Reshaping a nanobody against an Aggregatibacter chaperone

The starting design is a nanobody that sits against a molecular chaperone from Aggregatibacter, using its CDR loops and part of its framework. Every structure here is a model, and every effect on binding is a computed estimate that has not been tested by experiment.

Target, possibly one domain of the chaperone: MQRICKTLFFMTALLPFGVMAKVSVTNPTIIATQQAGEPSAIFMELHNSDNQAVNLAMVQSSQPANLVLHGTQNGKMITTTGIEIPAKGNVQLKPGGLHIMVFDSAKVLRAGERFPLTLMFDNGEKVAVDAAIVGH

Starting nanobody: QVQLVESGGGLVQAGGSLRLSCAASGSISSIALAGWYRQAPGKQRDFLAVIISDGDTKYADSVKGRFTISRDNAKNTAYLQMNSLKVEDTAVYYCAAIPDVRSLLLYWGQGTQVTVSS

Numbering is sequential along each chain, with no antibody scheme. The nanobody's CDR2 lies along the target strand from Lys76 to Thr79, while CDR1 meets target Met77 and Phe103. In CDR3, Val101 reaches target Thr72, Gly75 and Met77, and Leu104 rests against target Phe43, Pro95 and His99. Leu106 and several framework residues cover the target loop from Gln35 to Pro39. Each trial alters the baseline, the best nanobody so far, and is compared with it.

Trial 1. Changing alanine 32 to threonine in CDR1 is predicted to impair binding. Alanine rests against target Met77, and the variant cannot be placed reliably. There may be too little room for a branched, polar side chain.

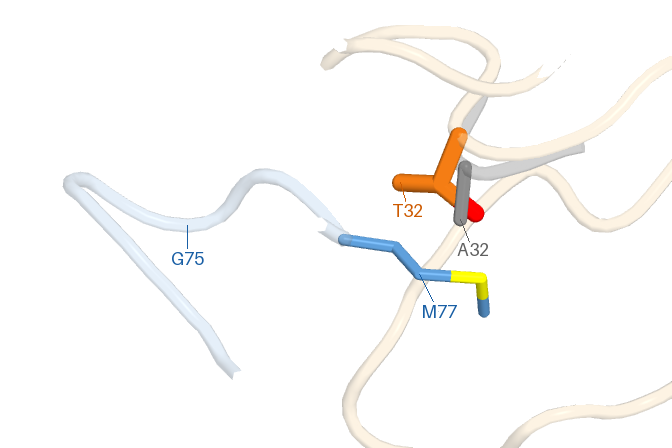
Alanine 32 to threonine beside target Gly75 and Met77, with the old side chain gray, the new one orange and target residues blue. Dashes in these pictures mark polar contacts in a single prediction; a bond that most other predictions lack is treated as absent in the text.

Trial 2. With isoleucine 52 to leucine in CDR2, computed binding goes down. Isoleucine lies against target His70 and Met77, whereas the variant's pose is uncertain. Both side chains are hydrophobic and equal in size, so the position of the branch probably matters.

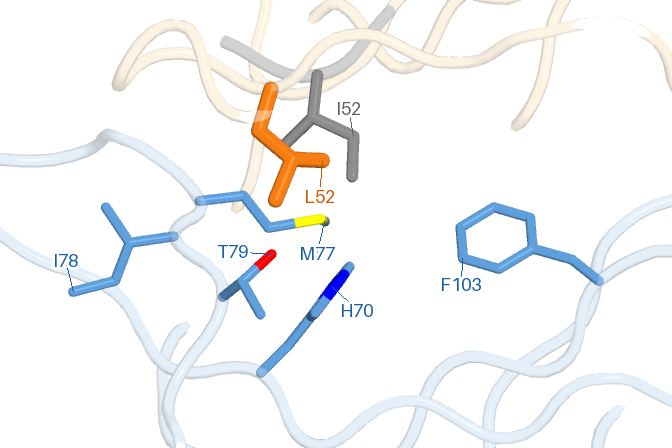
Isoleucine 52 to leucine near target His70, Met77 and Phe103.

Trial 3. Leucine 105 to alanine and leucine 106 to glutamate, both in CDR3, are predicted to impair binding severely. Leu105 touches target His136, and Leu106 covers target Glu38 and Pro39. No dependable pose emerges without them. Lost hydrophobic surface and repulsion from Glu38 are both plausible causes.

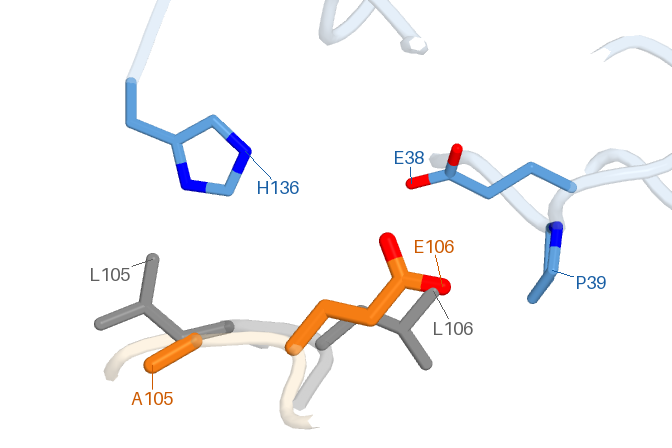
Leucine 105 to alanine and leucine 106 to glutamate, laid onto the earlier pose beside target Glu38, Pro39 and His136.

Trial 4. After valine 101 to histidine in CDR3, the nanobody is predicted to bind more weakly. Valine fits against target Thr72, Gly75 and Met77 and shares a backbone hydrogen bond with target Gly96. The variant has no clear placement, perhaps because the ring is too bulky here.

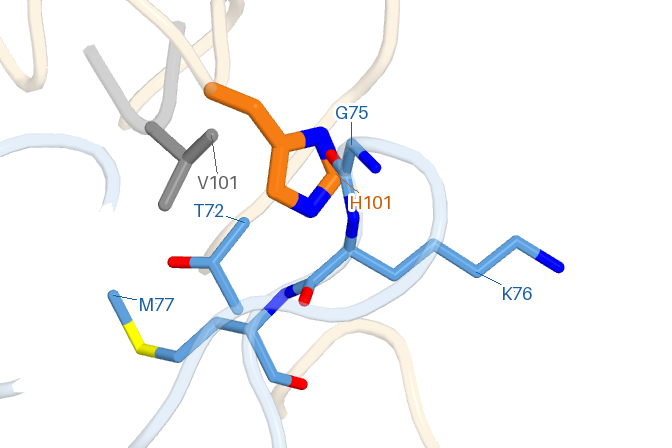
Valine 101 to histidine, overlaid on the earlier pose near target Thr72, Gly75 and Met77.

Trial 5. With proline 99 to phenylalanine and arginine 102 to valine in CDR3, computed binding goes up sharply. Their own contacts do not explain it: before and after, position 99 has no lasting partner and position 102 only grazes target Pro95 and Gly96. The loop may settle differently, since Leu33 and Ile98 now reach target Met77, while Ala32, Leu104 and Leu105 lose target Met77, Phe43 and His136, respectively. Neither substitution can be credited alone, and both enter the baseline.

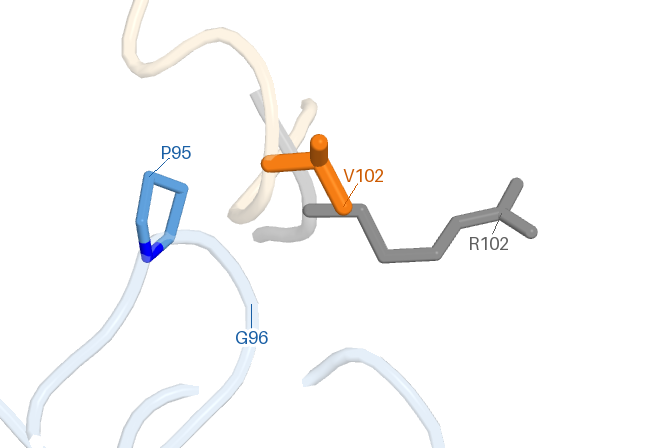
Arginine 102 to valine beside target Pro95 and Gly96.

Trial 6. Valine 101 to isoleucine with valine 102 to aspartate is predicted to impair binding greatly. The model no longer places the nanobody with confidence. Isoleucine may crowd valine's spot by target Thr72 and Met77, or a negative charge may sit poorly near target Pro95 and Gly96.

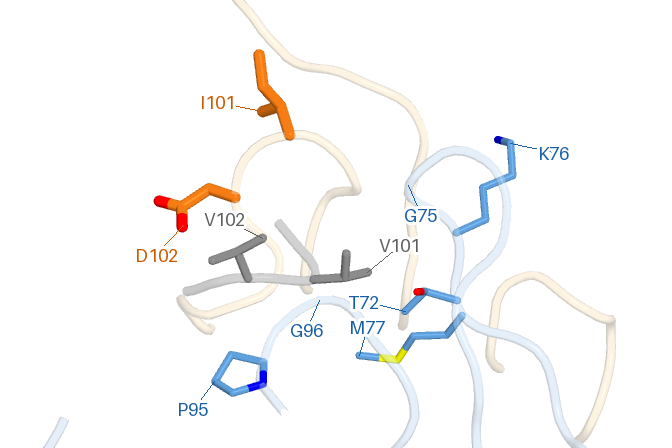
Valine 101 to isoleucine and valine 102 to aspartate, overlaid on the earlier pose near target Thr72, Met77, Pro95 and Gly96.

Trial 7. Changing leucine 104 to phenylalanine in CDR3 is predicted to improve binding. In the current baseline, leucine only skims the target. Phenylalanine settles against target Ile31, Ala41, Phe43, Met77, His99 and Met101, and its backbone hydrogen-bonds to target His136. The broad ring appears to fill this largely hydrophobic pocket better, and it is kept.

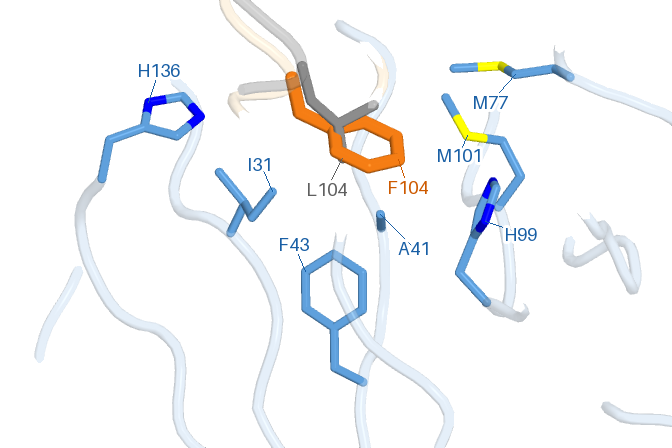
Leucine 104 to phenylalanine among target Ile31, Ala41, Phe43, Met77, His99 and Met101.

Trial 8. Aspartate 56 to leucine in CDR2 and isoleucine 98 to valine in CDR3 send computed binding far down. Position 56 trades a hydrogen bond to target Thr79 for contact with target Val68, and the shorter Val98 nearly loses target Met77. Either loss could be responsible.

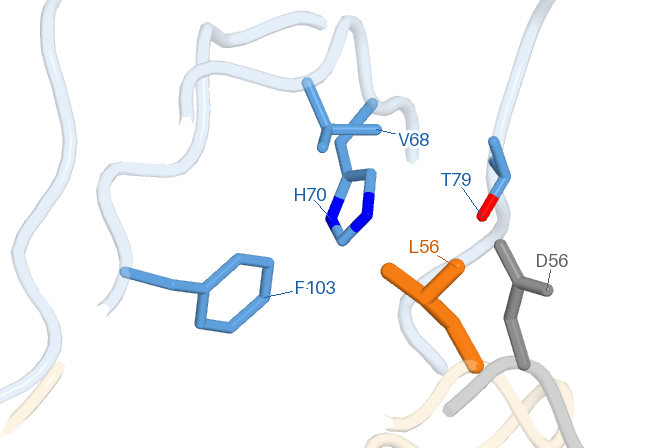
Aspartate 56 to leucine near target Val68, His70 and Thr79.

Trial 9. With serine 103 to glutamine in CDR3, the nanobody is predicted to bind more weakly. Both residues merely brush target His136, so the effect may be indirect. Val101 exchanges side contact with target Thr72 for Gly96, and Phe104 exchanges target Phe43 for Ser40.

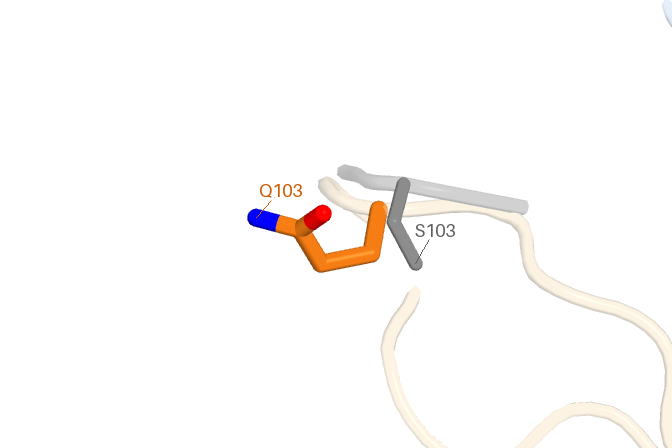
Serine 103 to glutamine, with no target residue close enough to draw.

Trial 10. Leucine 33 to threonine in CDR1 is predicted to impair binding severely. Leucine bridges target Pro39, Met77 and Phe103, and the variant finds no reliable pose. Threonine is probably too short and polar for this hydrophobic patch.

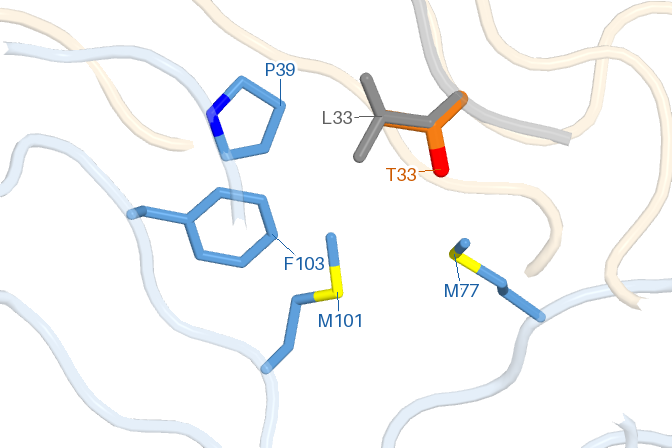
Leucine 33 to threonine, laid onto the earlier pose near target Pro39, Met77 and Phe103.

Trial 11. Leucine 33 to methionine leaves computed binding about the same. Methionine also reaches target Pro39, Met77 and Phe103, suggesting that a hydrophobic side chain of sufficient length serves here. The baseline keeps leucine.

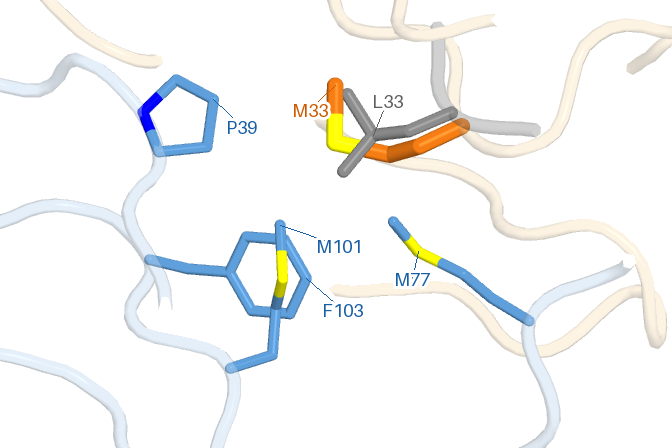
Leucine 33 to methionine near target Pro39, Met77 and Phe103.

Trial 12. With serine 103 to arginine and leucine 106 to phenylalanine, computed binding goes down steeply. Arg103 gains a backbone hydrogen bond to target His136, but Phe106 holds target Pro39 without Glu38, and Leu33 shifts from target Pro39 to Met101. The bulkier pair may disturb the fit along that target loop.

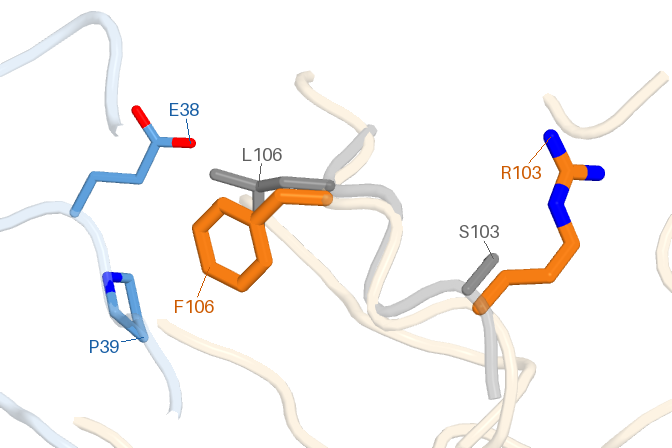
Serine 103 to arginine and leucine 106 to phenylalanine, with target Glu38 and Pro39.

Trial 13. After phenylalanine 104 to isoleucine, the nanobody is predicted to bind far more weakly. Isoleucine only grazes the pocket that the ring fills, and the hydrogen bond to target His136 disappears. As with leucine, hydrophobic character seems insufficient without the ring's size and shape.

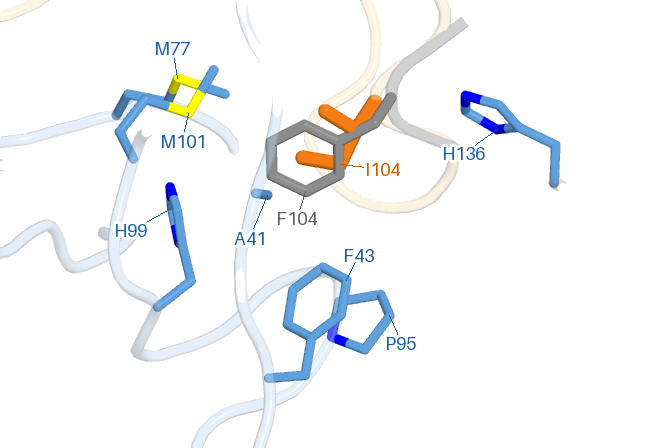
Phenylalanine 104 to isoleucine among target Ala41, Phe43, Met77 and Met101.

Trial 14. Isoleucine 52 to leucine with isoleucine 98 to arginine is predicted to impair binding greatly. Both isoleucines lean on target Met77, and the variant's placement is uncertain. Leu52 is already unfavorable alone, and a long, charged side chain beside the methionine probably adds to the cost.

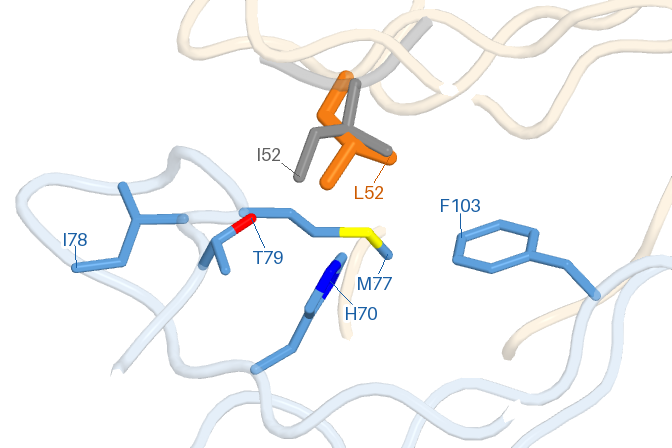
Isoleucine 52 to leucine beside target His70, Met77 and Ile78.

Trial 15. With valine 101 to proline, computed binding goes down. Proline keeps target Met77 and the backbone hydrogen bond to target Gly96, but loses target Thr72 and Gly75. Phe104 also slips from target Phe43 and His99, which hints that the rigid residue reshapes the loop.

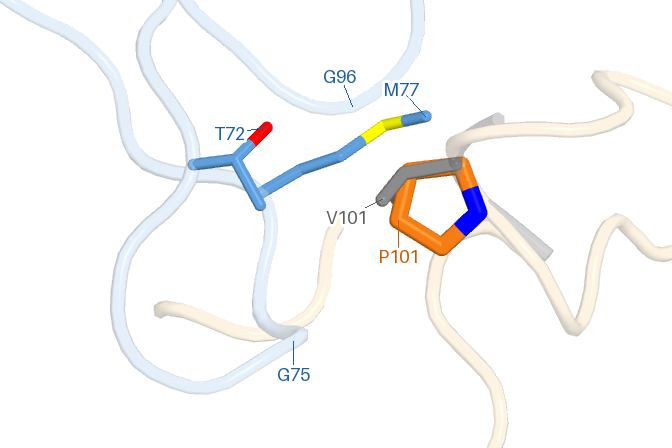
Valine 101 to proline near target Thr72, Gly75, Met77 and Gly96.

Trial 16. Lysine 58 to phenylalanine in CDR2, paired with phenylalanine 104 to valine, is predicted to impair binding severely. Phe58 lies against target Val68 and Phe103, which lysine hardly reaches, but Val104 retains only a faint touch on target His136. Given trial 13, the emptied pocket is the likelier cause, and the effect of Phe58 alone remains unknown.

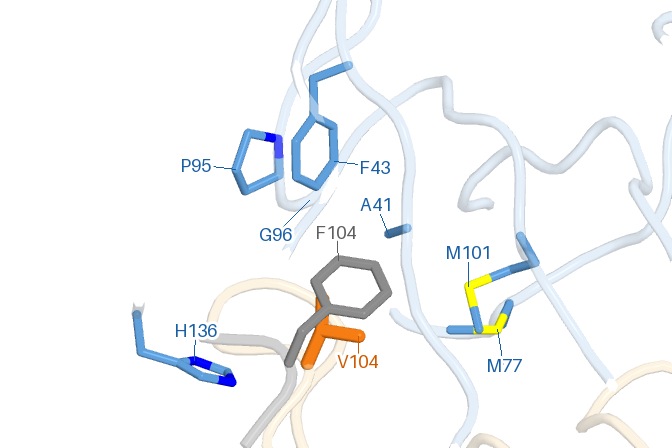
Phenylalanine 104 to valine near target Phe43, Met77, Met101 and His136.

Trial 17. With aspartate 54 to glycine in CDR2 and leucine 106 to tyrosine, the nanobody is predicted to bind much more weakly. Glycine keeps the backbone hydrogen bond with target Met77 but gives up contact with target Ile78 and a hydrogen bond to the backbone of target Thr79. Tyrosine retains target Glu38 and Pro39, although Leu33 loses Pro39, so either substitution may contribute.

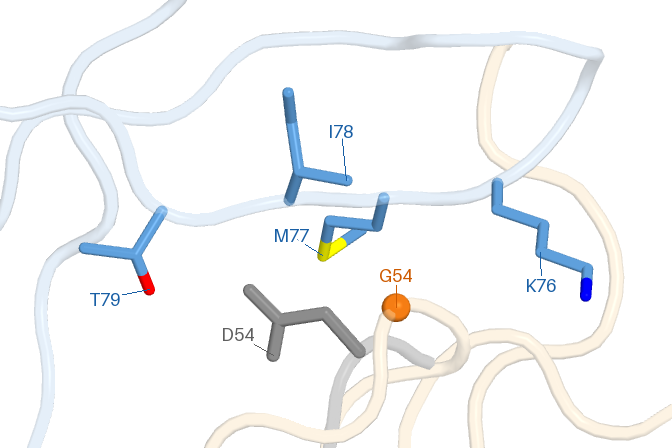
Aspartate 54 to glycine along target Lys76, Met77, Ile78 and Thr79.

Trial 18. Lysine 58 to valine is predicted to improve binding. Where lysine only brushes target Val68 and Phe103, valine sits against Phe103. Asp56 also gains packing against target Thr79, though Phe104 loses its backbone hydrogen bond to target His136. A compact nonpolar side chain probably suits this aromatic surface better than a flexible charged one, and Val58 joins the baseline.

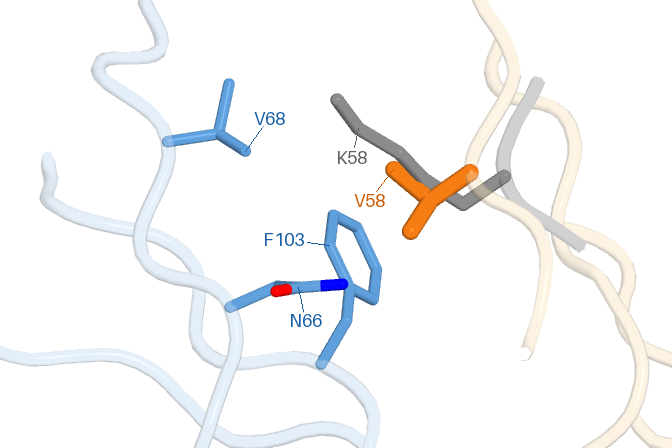
Lysine 58 to valine near target Asn66, Val68 and Phe103.

The best design overall combines lysine 58 to valine, proline 99 to phenylalanine, arginine 102 to valine and leucine 104 to phenylalanine. It is predicted to bind far more tightly than the start, with a confidently modeled interface.

Final nanobody: QVQLVESGGGLVQAGGSLRLSCAASGSISSIALAGWYRQAPGKQRDFLAVIISDGDTVYADSVKGRFTISRDNAKNTAYLQMNSLKVEDTAVYYCAAIFDVVSFLLYWGQGTQVTVSS

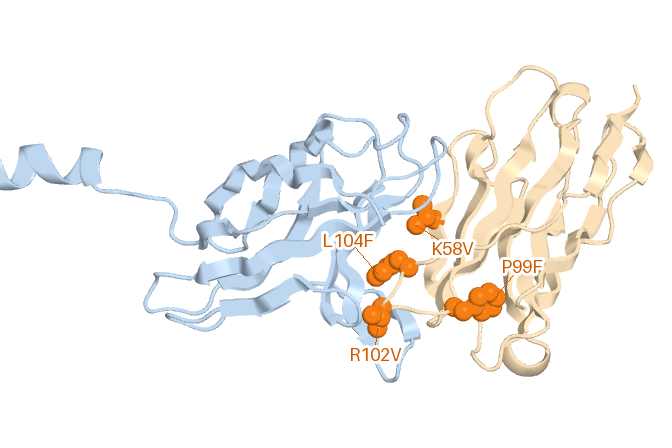
The final complex, with the target pale blue, the nanobody pale orange and the substituted side chains as orange spheres.

The predictions favor a binder that surrounds target Met77 with closely fitting hydrophobic side chains: leucine or methionine at 33, isoleucine at 52 and 98, valine at 101 and phenylalanine at 104, whose ring also fills the adjoining pocket. Valine at 58 suits target Phe103. Phe99 and Val102 are favored as a pair, possibly for their effect on the shape of CDR3. Around this core, the best model keeps Ser53, Asp54 and Asp56 hydrogen-bonded to the target strand at Met77 and Thr79, and Leu106 over target Glu38 and Pro39.

The predictions argue against smaller aliphatic residues at binder position 104, threonine at 32 or 33, leucine at 52, histidine or proline at 101 and glutamine at 103. Adding charge to CDR3, placing an aromatic ring at 106 and removing either CDR2 aspartate also look unfavorable, although that evidence comes only from paired substitutions.